The starting design is a 72-residue helical minibinder that lays its second and third helices against the transcription antitermination protein RfaH from Anaerolineae. All structures and binding outcomes here are computed, not measured in the lab.

Target sequence: MPAWYTLRSKPHKEIQVHDQLVNKGIETYYPFFRVKPVNPRSATIRPFFPGYLFVHIDLDETGSSPLLWLPGAIGLVQFGDYAPPLPDHFIANLRSRIAQIESAGGLKQSALQKGDPVRITGGSLQGYEAVFDSHLSGDERVQVLLNILGRLVSAQVDITKIEKINRR

Starting binder: SAKERRAKMSKAEQLADLRRERRQFLEGLRAWGNAAELTGINEGEMIEWLRENRRKLRRYVKRRLKEIEALQ

A model of the two together, with the target as the first chain:
């Protein structure tokens, strides 16, 4: 009986892997969401699971052979000979939830740009000033660069615990 | 197969491969946990699925460590 499994891809190769699987006739789900771009001339699509997508296959019948040697694919999420099948309703629930987020206008893309000065407002680094570097997977965590003793040190913080420093 | 690949490896290589295997699987489960939190699909079935697979992984790693420790 077919089930949904999680396939790991190389970063930024999710669409290429998805298209190859679809061309092989494998039912595939690549979840993404739209973000409101800071620049209104850009449309931005972000993968919901960066580096992952889902395949609907019968491992007992098909095995993993169709998934081997796909450019950009790393392999199933598994250990030993066990790849966990997803719960029956999980993919349907995920599809529904993403549709709800998109009908509400999508996830809001941060107005922060690389290089923006920020202040950390919570957690163990509260009070430090840093420089915004990038969004991390899932858009709720960001990488910032702190200047400690003349060196830039990266830290990952929750986006809700930083604020842009304006007016210098 | 995974067993055939392991049979070709030294004890140290098998240990490193087990650590990589554990890390990569936990990264996958973490992605699932983040998605569940972000979307509010944090239902009892999904929570139990995550917990069950963490337990299965722990048992697998414990068993594999014993097998690797038994090698010359």
């Amino acid at each position: 009986m077919p089930a949904w499994y999680t396939l790991r891809s190389k970063p930024h190769k999710e669409i290429q892997v998805h298209d190859q699987l679809v061309n092989k006739g494998i039912e595939t789900y690549y979840p993404f969401f739209r973000v409101k771009p800071v620049n209104p001339r850009s449309a931005t699509i972000r993968p919901f699971f960066p580096g992952y997508l889902f395949v609907h296959i019968d491992l007992d019948e098909t095995g993993s052979s169709p998934l081997l040697w796909l450019p950009g694919a790393i392999g199933l999420v598994q250990f030993g000979d066990y790849a966990p099948p997803l719960p029956d309703h999980f993919i349907a629930n995920l599809r529904s939830r993403i549709a709800q987020i998109e009908s509400a206008g999508g996830l809001k893309q941060s107005a922060l740009q690389k290089g923006d000065p920020v202040r950390i407002t919570g957690g163990s680094l509260q009070g430090y000033e840093a420089v915004f570097d990038s969004h991390l997977s899932g858009d709720e965590r960001v990488q910032v660069l702190l200047n400690i003793l003349g060196r830039l040190v990266s830290a990952q913080v929750d986006i809700t615990k930083i604020e842009k420093i304006n007016r210098r | 197969s995974a067993k055939e690949r392991r049979a070709k490896m030294s004890k140290a290589e098998q240990l490193a491969d087990l650590r990589r295997e554990r890390r990569q699987f936990l990264e996958g489960l973490r992605a699932w946990g983040n998605a569940a939190e972000l979307t509010g699909i944090n239902e009892g079935e999904m929570i139990e699925w995550l917990r069950e697979n963490r337990r299965k992984l722990r048992r697998y790693v414990k068993r594999r460590l014993k097998e690797i420790e038994a090698l010359q």

On helix 2, the binder's Phe25 rests against the target's Val77, Gln78, Phe79 and Pro84, and the binder's Trp32 sits among the target's Phe49, Phe54, Leu86 and Phe90. Helix 3 follows the target loop from Phe79 to Pro87. Each round mutates the best design so far, initially this one, and is compared with it.

The E45H variant is predicted to bind about as well as the start. On helix 3, glutamate leans on the target's Pro87, while histidine finds no steady partner, so that contact seems dispensable.

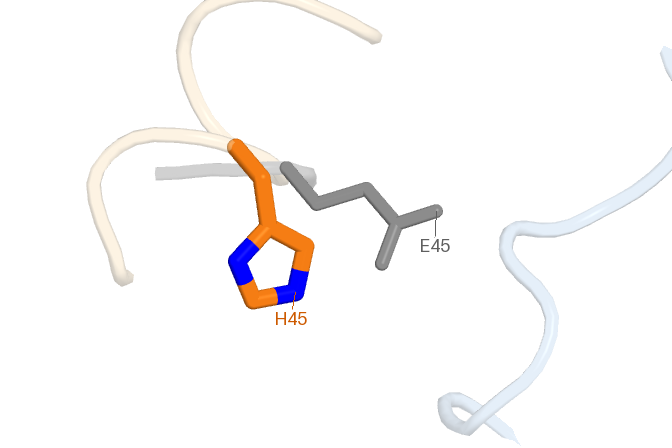
E45H, with no target residue near enough to draw; close-ups show the old side chain in gray, the new one in orange and target residues in blue. Dashes in these pictures mark polar contacts in a single prediction; the text follows the consensus of the predictions, so the two can differ.

Introducing E43L lowers the predicted affinity. This loop glutamate only grazes the target's Asn93, leucine makes no lasting contact, and the pose shifts. So small a contact does little to explain the loss.

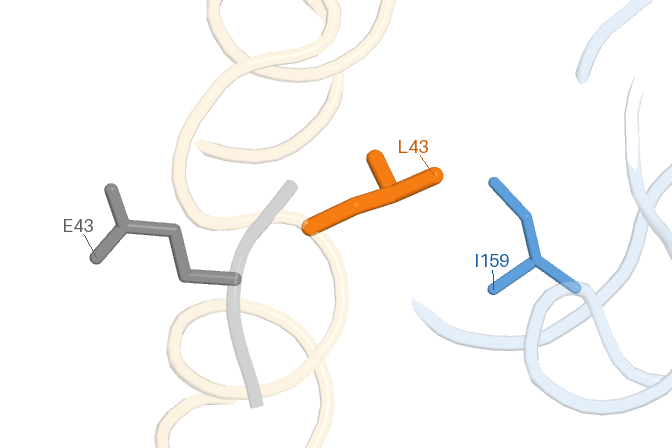
E43L, with the target's Ile159.

E21K/Y60I appears strongly detrimental to predicted binding. Both new side chains still touch the target's Phe79, but lysine on helix 2 loses glutamate's hydrogen bond to the target's Gly80 backbone, and isoleucine on helix 3 loses tyrosine's packing on Gly80. The binder moves, plausibly because its hold on this loop loosens, though neither mutation can be singled out.

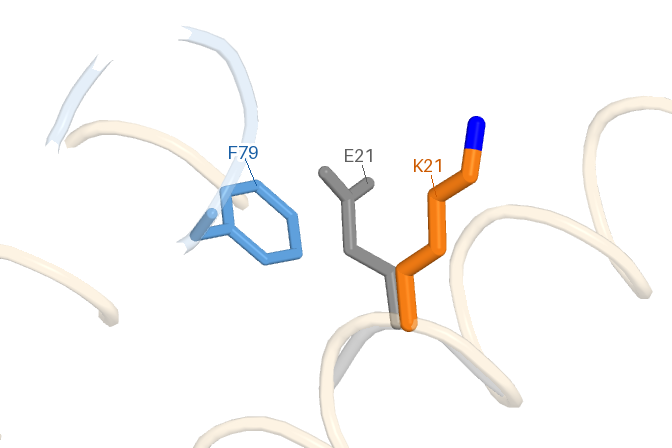
E21K, with the target's Phe79.

With Q24W/W49L, modelled binding is about the same. Tryptophan at 24 keeps glutamine's contact with the target's Arg8 and adds Ile74. Trp49 lies along the target's Pro84 to Pro87 and hydrogen-bonds to the Pro85 backbone, whereas the smaller leucine reaches only Pro87. The pose shifts, and gains may be offsetting losses.

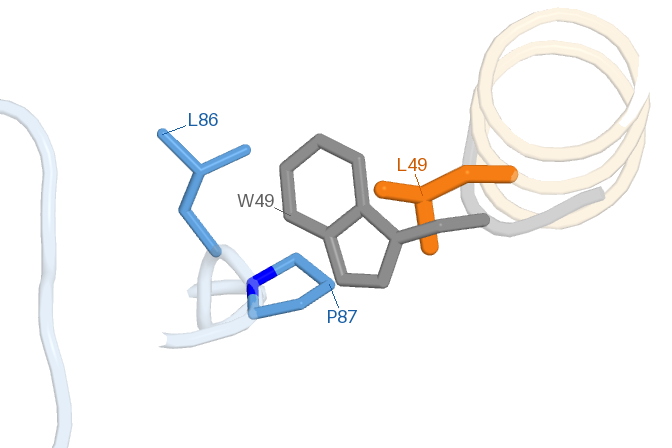
W49L, with the target's Leu86 and Pro87.

Introducing A35V leaves the predicted affinity about level. Alanine on helix 2 touches the target's Phe49, and valine reaches Phe48 too. There seems to be room for a slightly larger nonpolar group, but no reward.

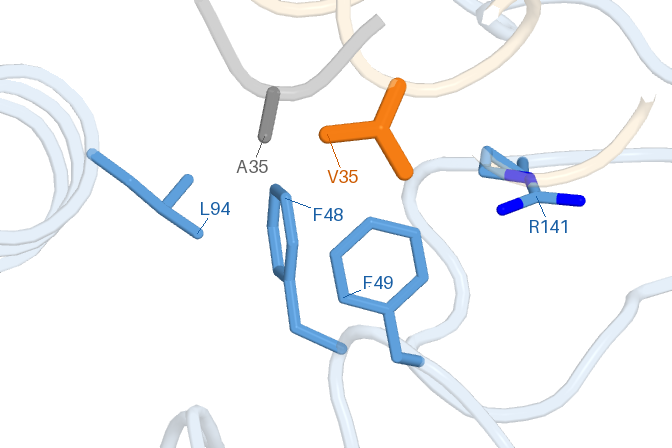
A35V, with the target's Phe48, Phe49, Leu94 and Arg141.

F25H appears highly damaging to predicted binding. Phenylalanine fits against the target's Val77, Gln78, Phe79 and Pro84, but with histidine the binder cannot be placed reliably. A smaller, polar ring probably suits this largely nonpolar pocket poorly.

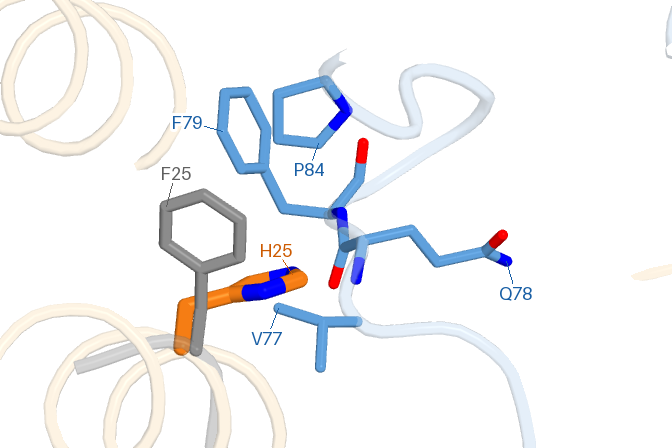
F25H laid onto the earlier pose, with the target's Val77, Gln78, Phe79 and Pro84.

The K56V variant is expected to bind more weakly. Lysine on helix 3 packs against the target's Tyr82 and hydrogen-bonds to it, while the short valine touches Phe79 instead. The binder's Asn53 also loses its hydrogen bond to Tyr82, so letting go of that tyrosine is the likely cost.

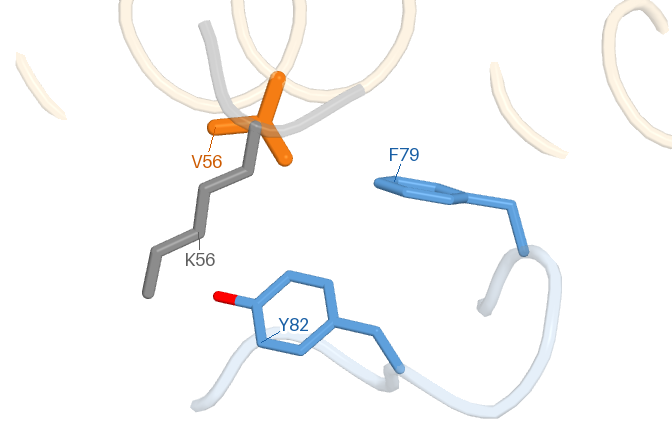
K56V, with the target's Phe79 and Tyr82.

Introducing E43I/K56R reduces the computed affinity. Isoleucine gives up glutamate's faint contact with the target's Asn93, and arginine lies against the target's Phe79 and Tyr82 without lysine's hydrogen bond. The pose shifts, and the binder's Trp32 leaves the target's Phe49, Phe54 and Phe90. This round alone cannot separate the two mutations.

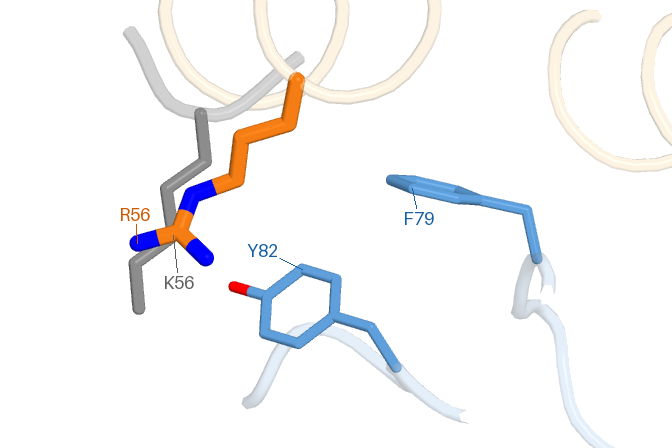
K56R, with the target's Phe79 and Tyr82.

F25L appears very harmful to predicted binding. Of phenylalanine's target partners, leucine keeps only Phe79, and the binder's Glu21 loses its hold on the target's Phe79 and Gly80. Being nonpolar seems insufficient here, and the pocket probably needs a broad, flat ring.

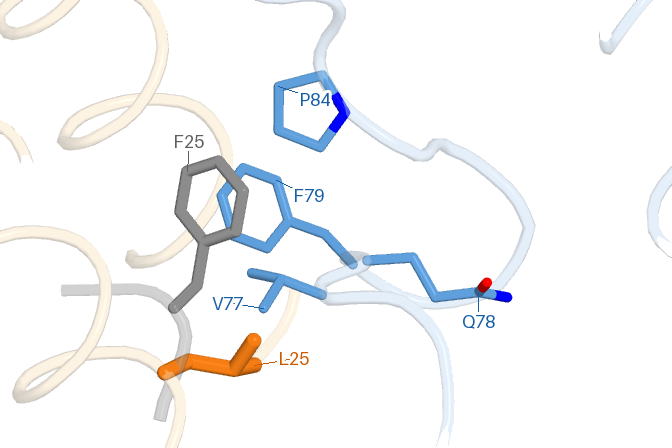
F25L, with the target's Val77, Gln78, Phe79 and Pro84.

The K56R variant is predicted to bind about as well as the start. Arginine lacks lysine's hydrogen bond but still lies against the target's Tyr82, as well as Phe79, suggesting that a long side chain reaching Tyr82 is enough. It also points to E43I as the liability in the earlier pair, in line with E43L.

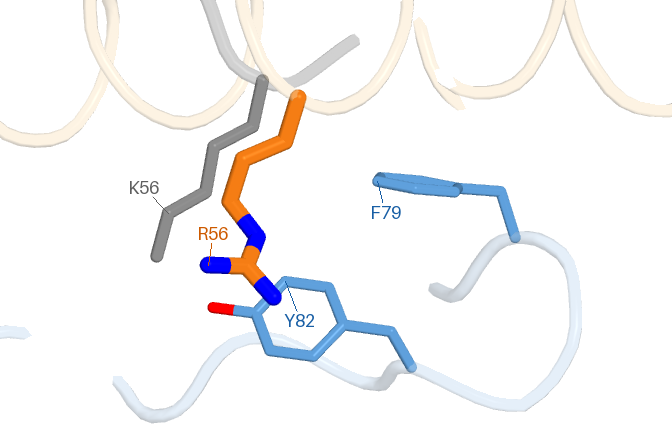
K56R, with the target's Phe79 and Tyr82.

Introducing A2Q preserves the modelled affinity. Neither alanine nor glutamine at this helix 1 position touches the target consistently, which fits the lack of effect.

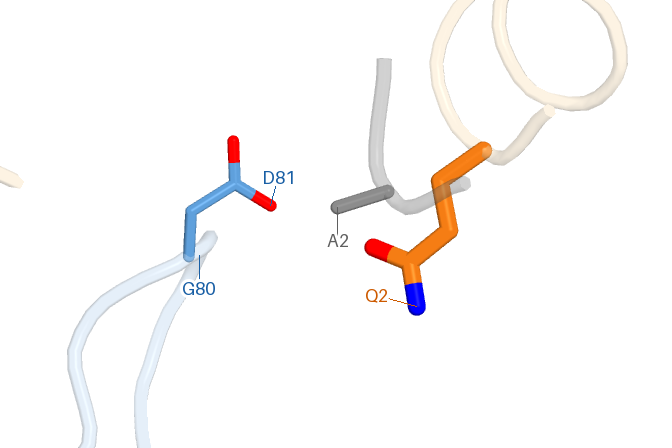
A2Q, with the target's Gly80 and Asp81.

E27Q/E45N appears inconsequential for predicted binding. Glu27 on helix 2 only brushes the target's Tyr52, and glutamine brushes both Tyr52 and Arg8. Asparagine at 45 trades packing on the target's Pro87 for glancing contact with Pro87 and Asp88. Although the pose shifts, both positions seem peripheral.

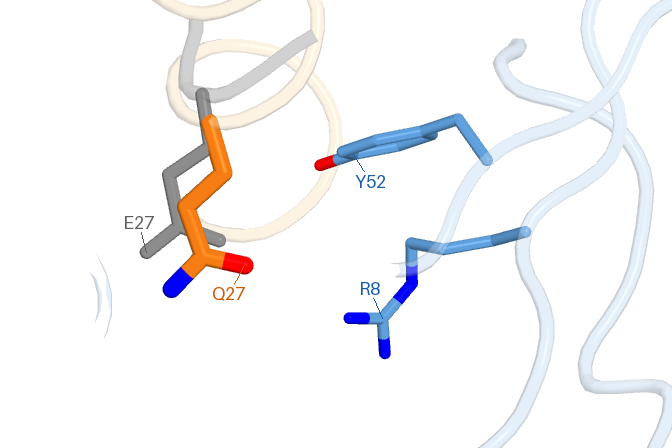
E27Q, with the target's Arg8 and Tyr52.

The E21H/W32F variant binds less well in the prediction. Histidine drops glutamate's contacts with the target's Phe79 and Gly80. Phenylalanine at 32 touches the target's Thr6, Phe54 and Leu86 but no longer Phe49 or Phe90, and it cannot make tryptophan's hydrogen bond to Thr6. Either lost hydrogen bond could matter.

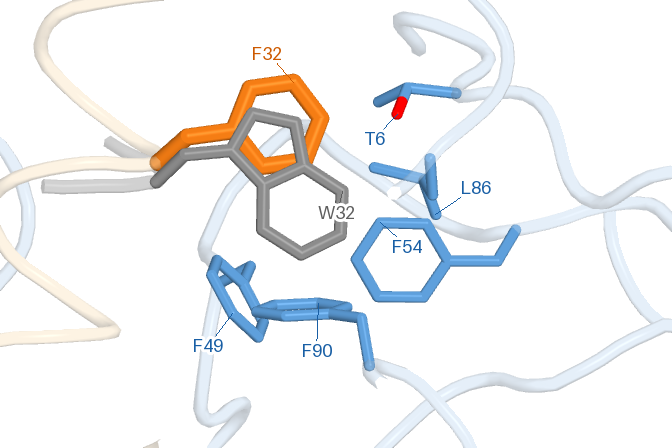
W32F, with the target's Thr6, Phe49, Phe54, Leu86 and Phe90.

Introducing I41D raises the predicted affinity, and this variant becomes the best design so far. Isoleucine, in the loop between helices 2 and 3, packs against the target's Phe90, Asn93, Leu94 and Arg97, whereas aspartate has no steady partner. The binder's Ala35 now reaches the target's Phe90, and the binder's Trp32 exchanges the target's Phe49, Phe54 and Phe90 for Val77. The binder's Glu27 forms a salt bridge with the target's Arg8, but that also occurs in rounds with no gain. The contacts do not clearly explain the improvement, though removing isoleucine may let helix 2 settle differently.

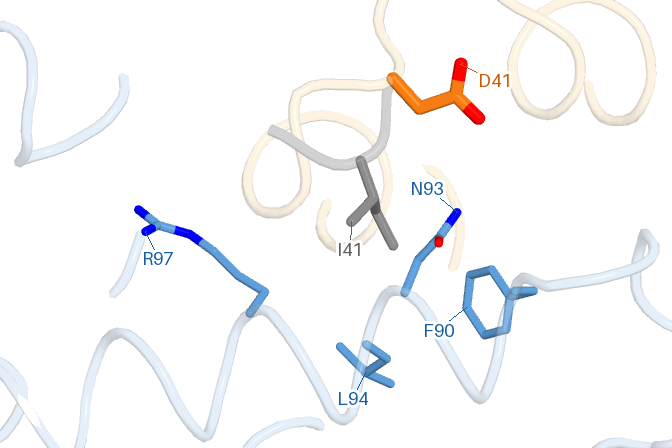
I41D, with the target's Phe90, Asn93, Leu94 and Arg97.

Q24E/A31M appears beneficial to predicted binding, and both mutations join I41D in the best design so far. Glutamine at 24 now only skims the target's Arg8, while glutamate packs against it and forms a salt bridge. Ala31 touches only the target's Tyr52, but the long, flexible methionine also reaches Phe49 and Phe54, rings that the binder's Trp32 has vacated. Both changes are chemically well matched, and neither is tested alone.

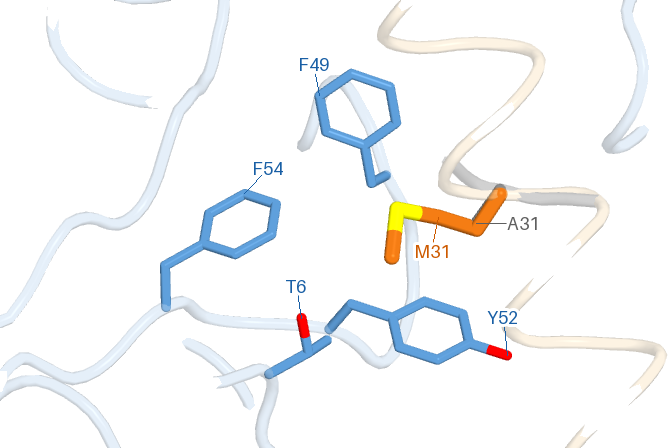
A31M, with the target's Thr6, Phe49, Tyr52 and Phe54.

The E24R/E27R variant is expected to bind about as well as the best design so far. Glu24's salt bridge and Glu27's light touch on the target's Arg8 give way to positive charges beside that arginine, although the binder's Arg24 still packs against it. This tolerance suggests that the salt bridge is not essential, and hints that Met31 matters more in the previous gain.

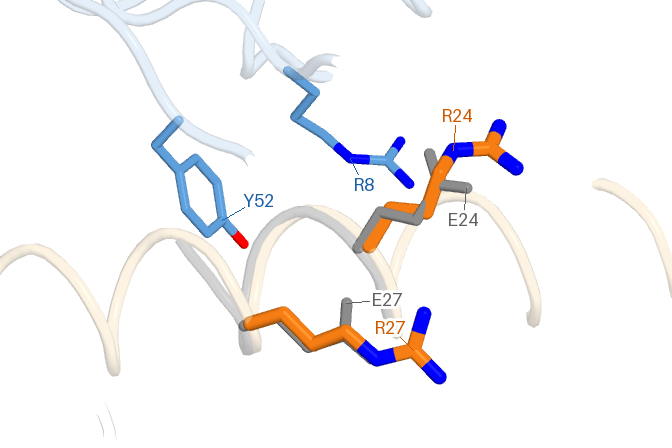
E24R/E27R, with the target's Arg8 and Tyr52.

Introducing F25N/A35Y sharply lowers the predicted affinity. Asparagine hydrogen-bonds to the target's Gln78 backbone and touches Phe79, but gives up phenylalanine's packing on Val77 and Pro84. Tyrosine at 35 keeps alanine's contacts with the target's Phe49 and Phe90 and takes over Leu94 from the binder's Thr39. The earlier results at 25 make F25N the likelier cause, although the bulky tyrosine may contribute.

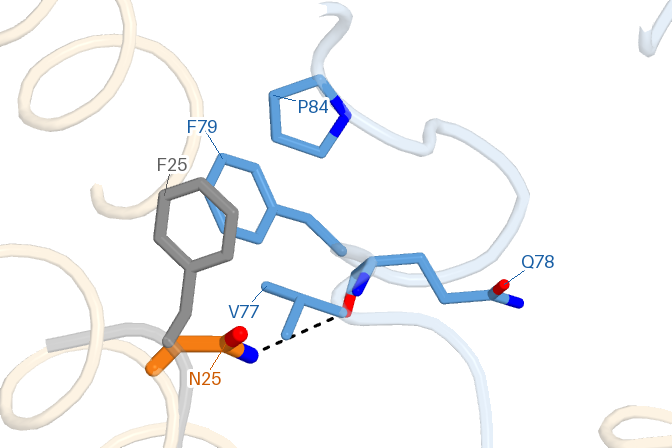
F25N, with the target's Val77, Gln78, Phe79 and Pro84.

T39S appears neutral for predicted binding. At the end of helix 2, threonine touches the target's Asn93 and Leu94, and serine keeps only Leu94, while the binder's Leu38 picks up the target's Ile98. Threonine's methyl group seems to add little, and the mutation is not kept.

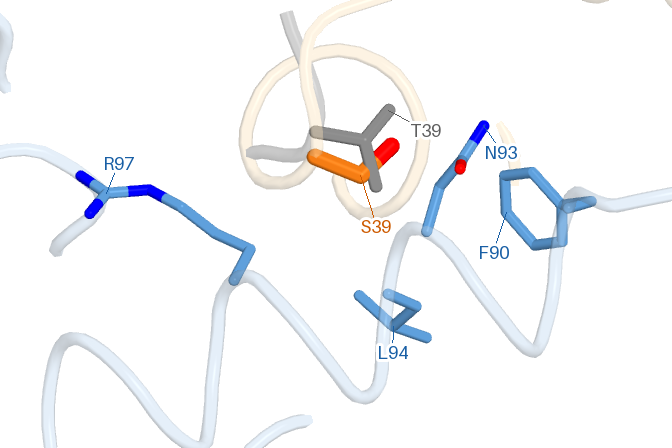
T39S, with the target's Phe90, Asn93, Leu94 and Arg97.

The best design overall is Q24E/A31M/I41D, which has a confidently modelled interface and is predicted to bind better than the start.

Final binder: SAKERRAKMSKAEQLADLRRERREFLEGLRMWGNAAELTGDNEGEMIEWLRENRRKLRRYVKRRLKEIEALQ

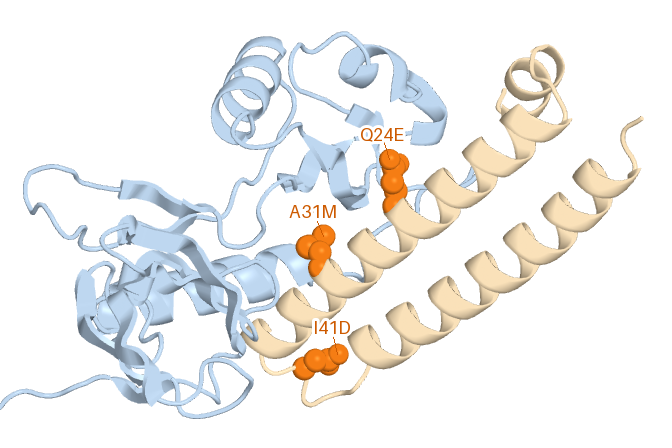
The final complex, with the target in pale blue, the binder in pale orange and the side chains changed by Q24E/A31M/I41D as orange spheres.

The predictions favor a binder built around a large nonpolar ring at position 25, with phenylalanine filling the target's pocket at Val77, Gln78, Phe79 and Pro84. They favor a long side chain at binder position 56 against the target's Tyr82, and a short, polar aspartate over isoleucine at loop position 41. They also favor methionine at 31, against the target's Phe49, Tyr52 and Phe54, together with glutamate at 24, although charge pairing with the target's Arg8 looks optional.

On evidence from paired mutations only, the binder's Glu21 and Tyr60 are worth keeping for their hydrogen bonds to the target's Gly80 backbone, as is the binder's Trp32 for its bond to the target's Thr6. Binder positions 2, 27, 39 and 45 tolerate the changes tried, and position 35 accepts alanine or valine. The predictions argue against smaller or polar residues at 25, valine at 56, and branched nonpolar residues in place of the binder's Glu43.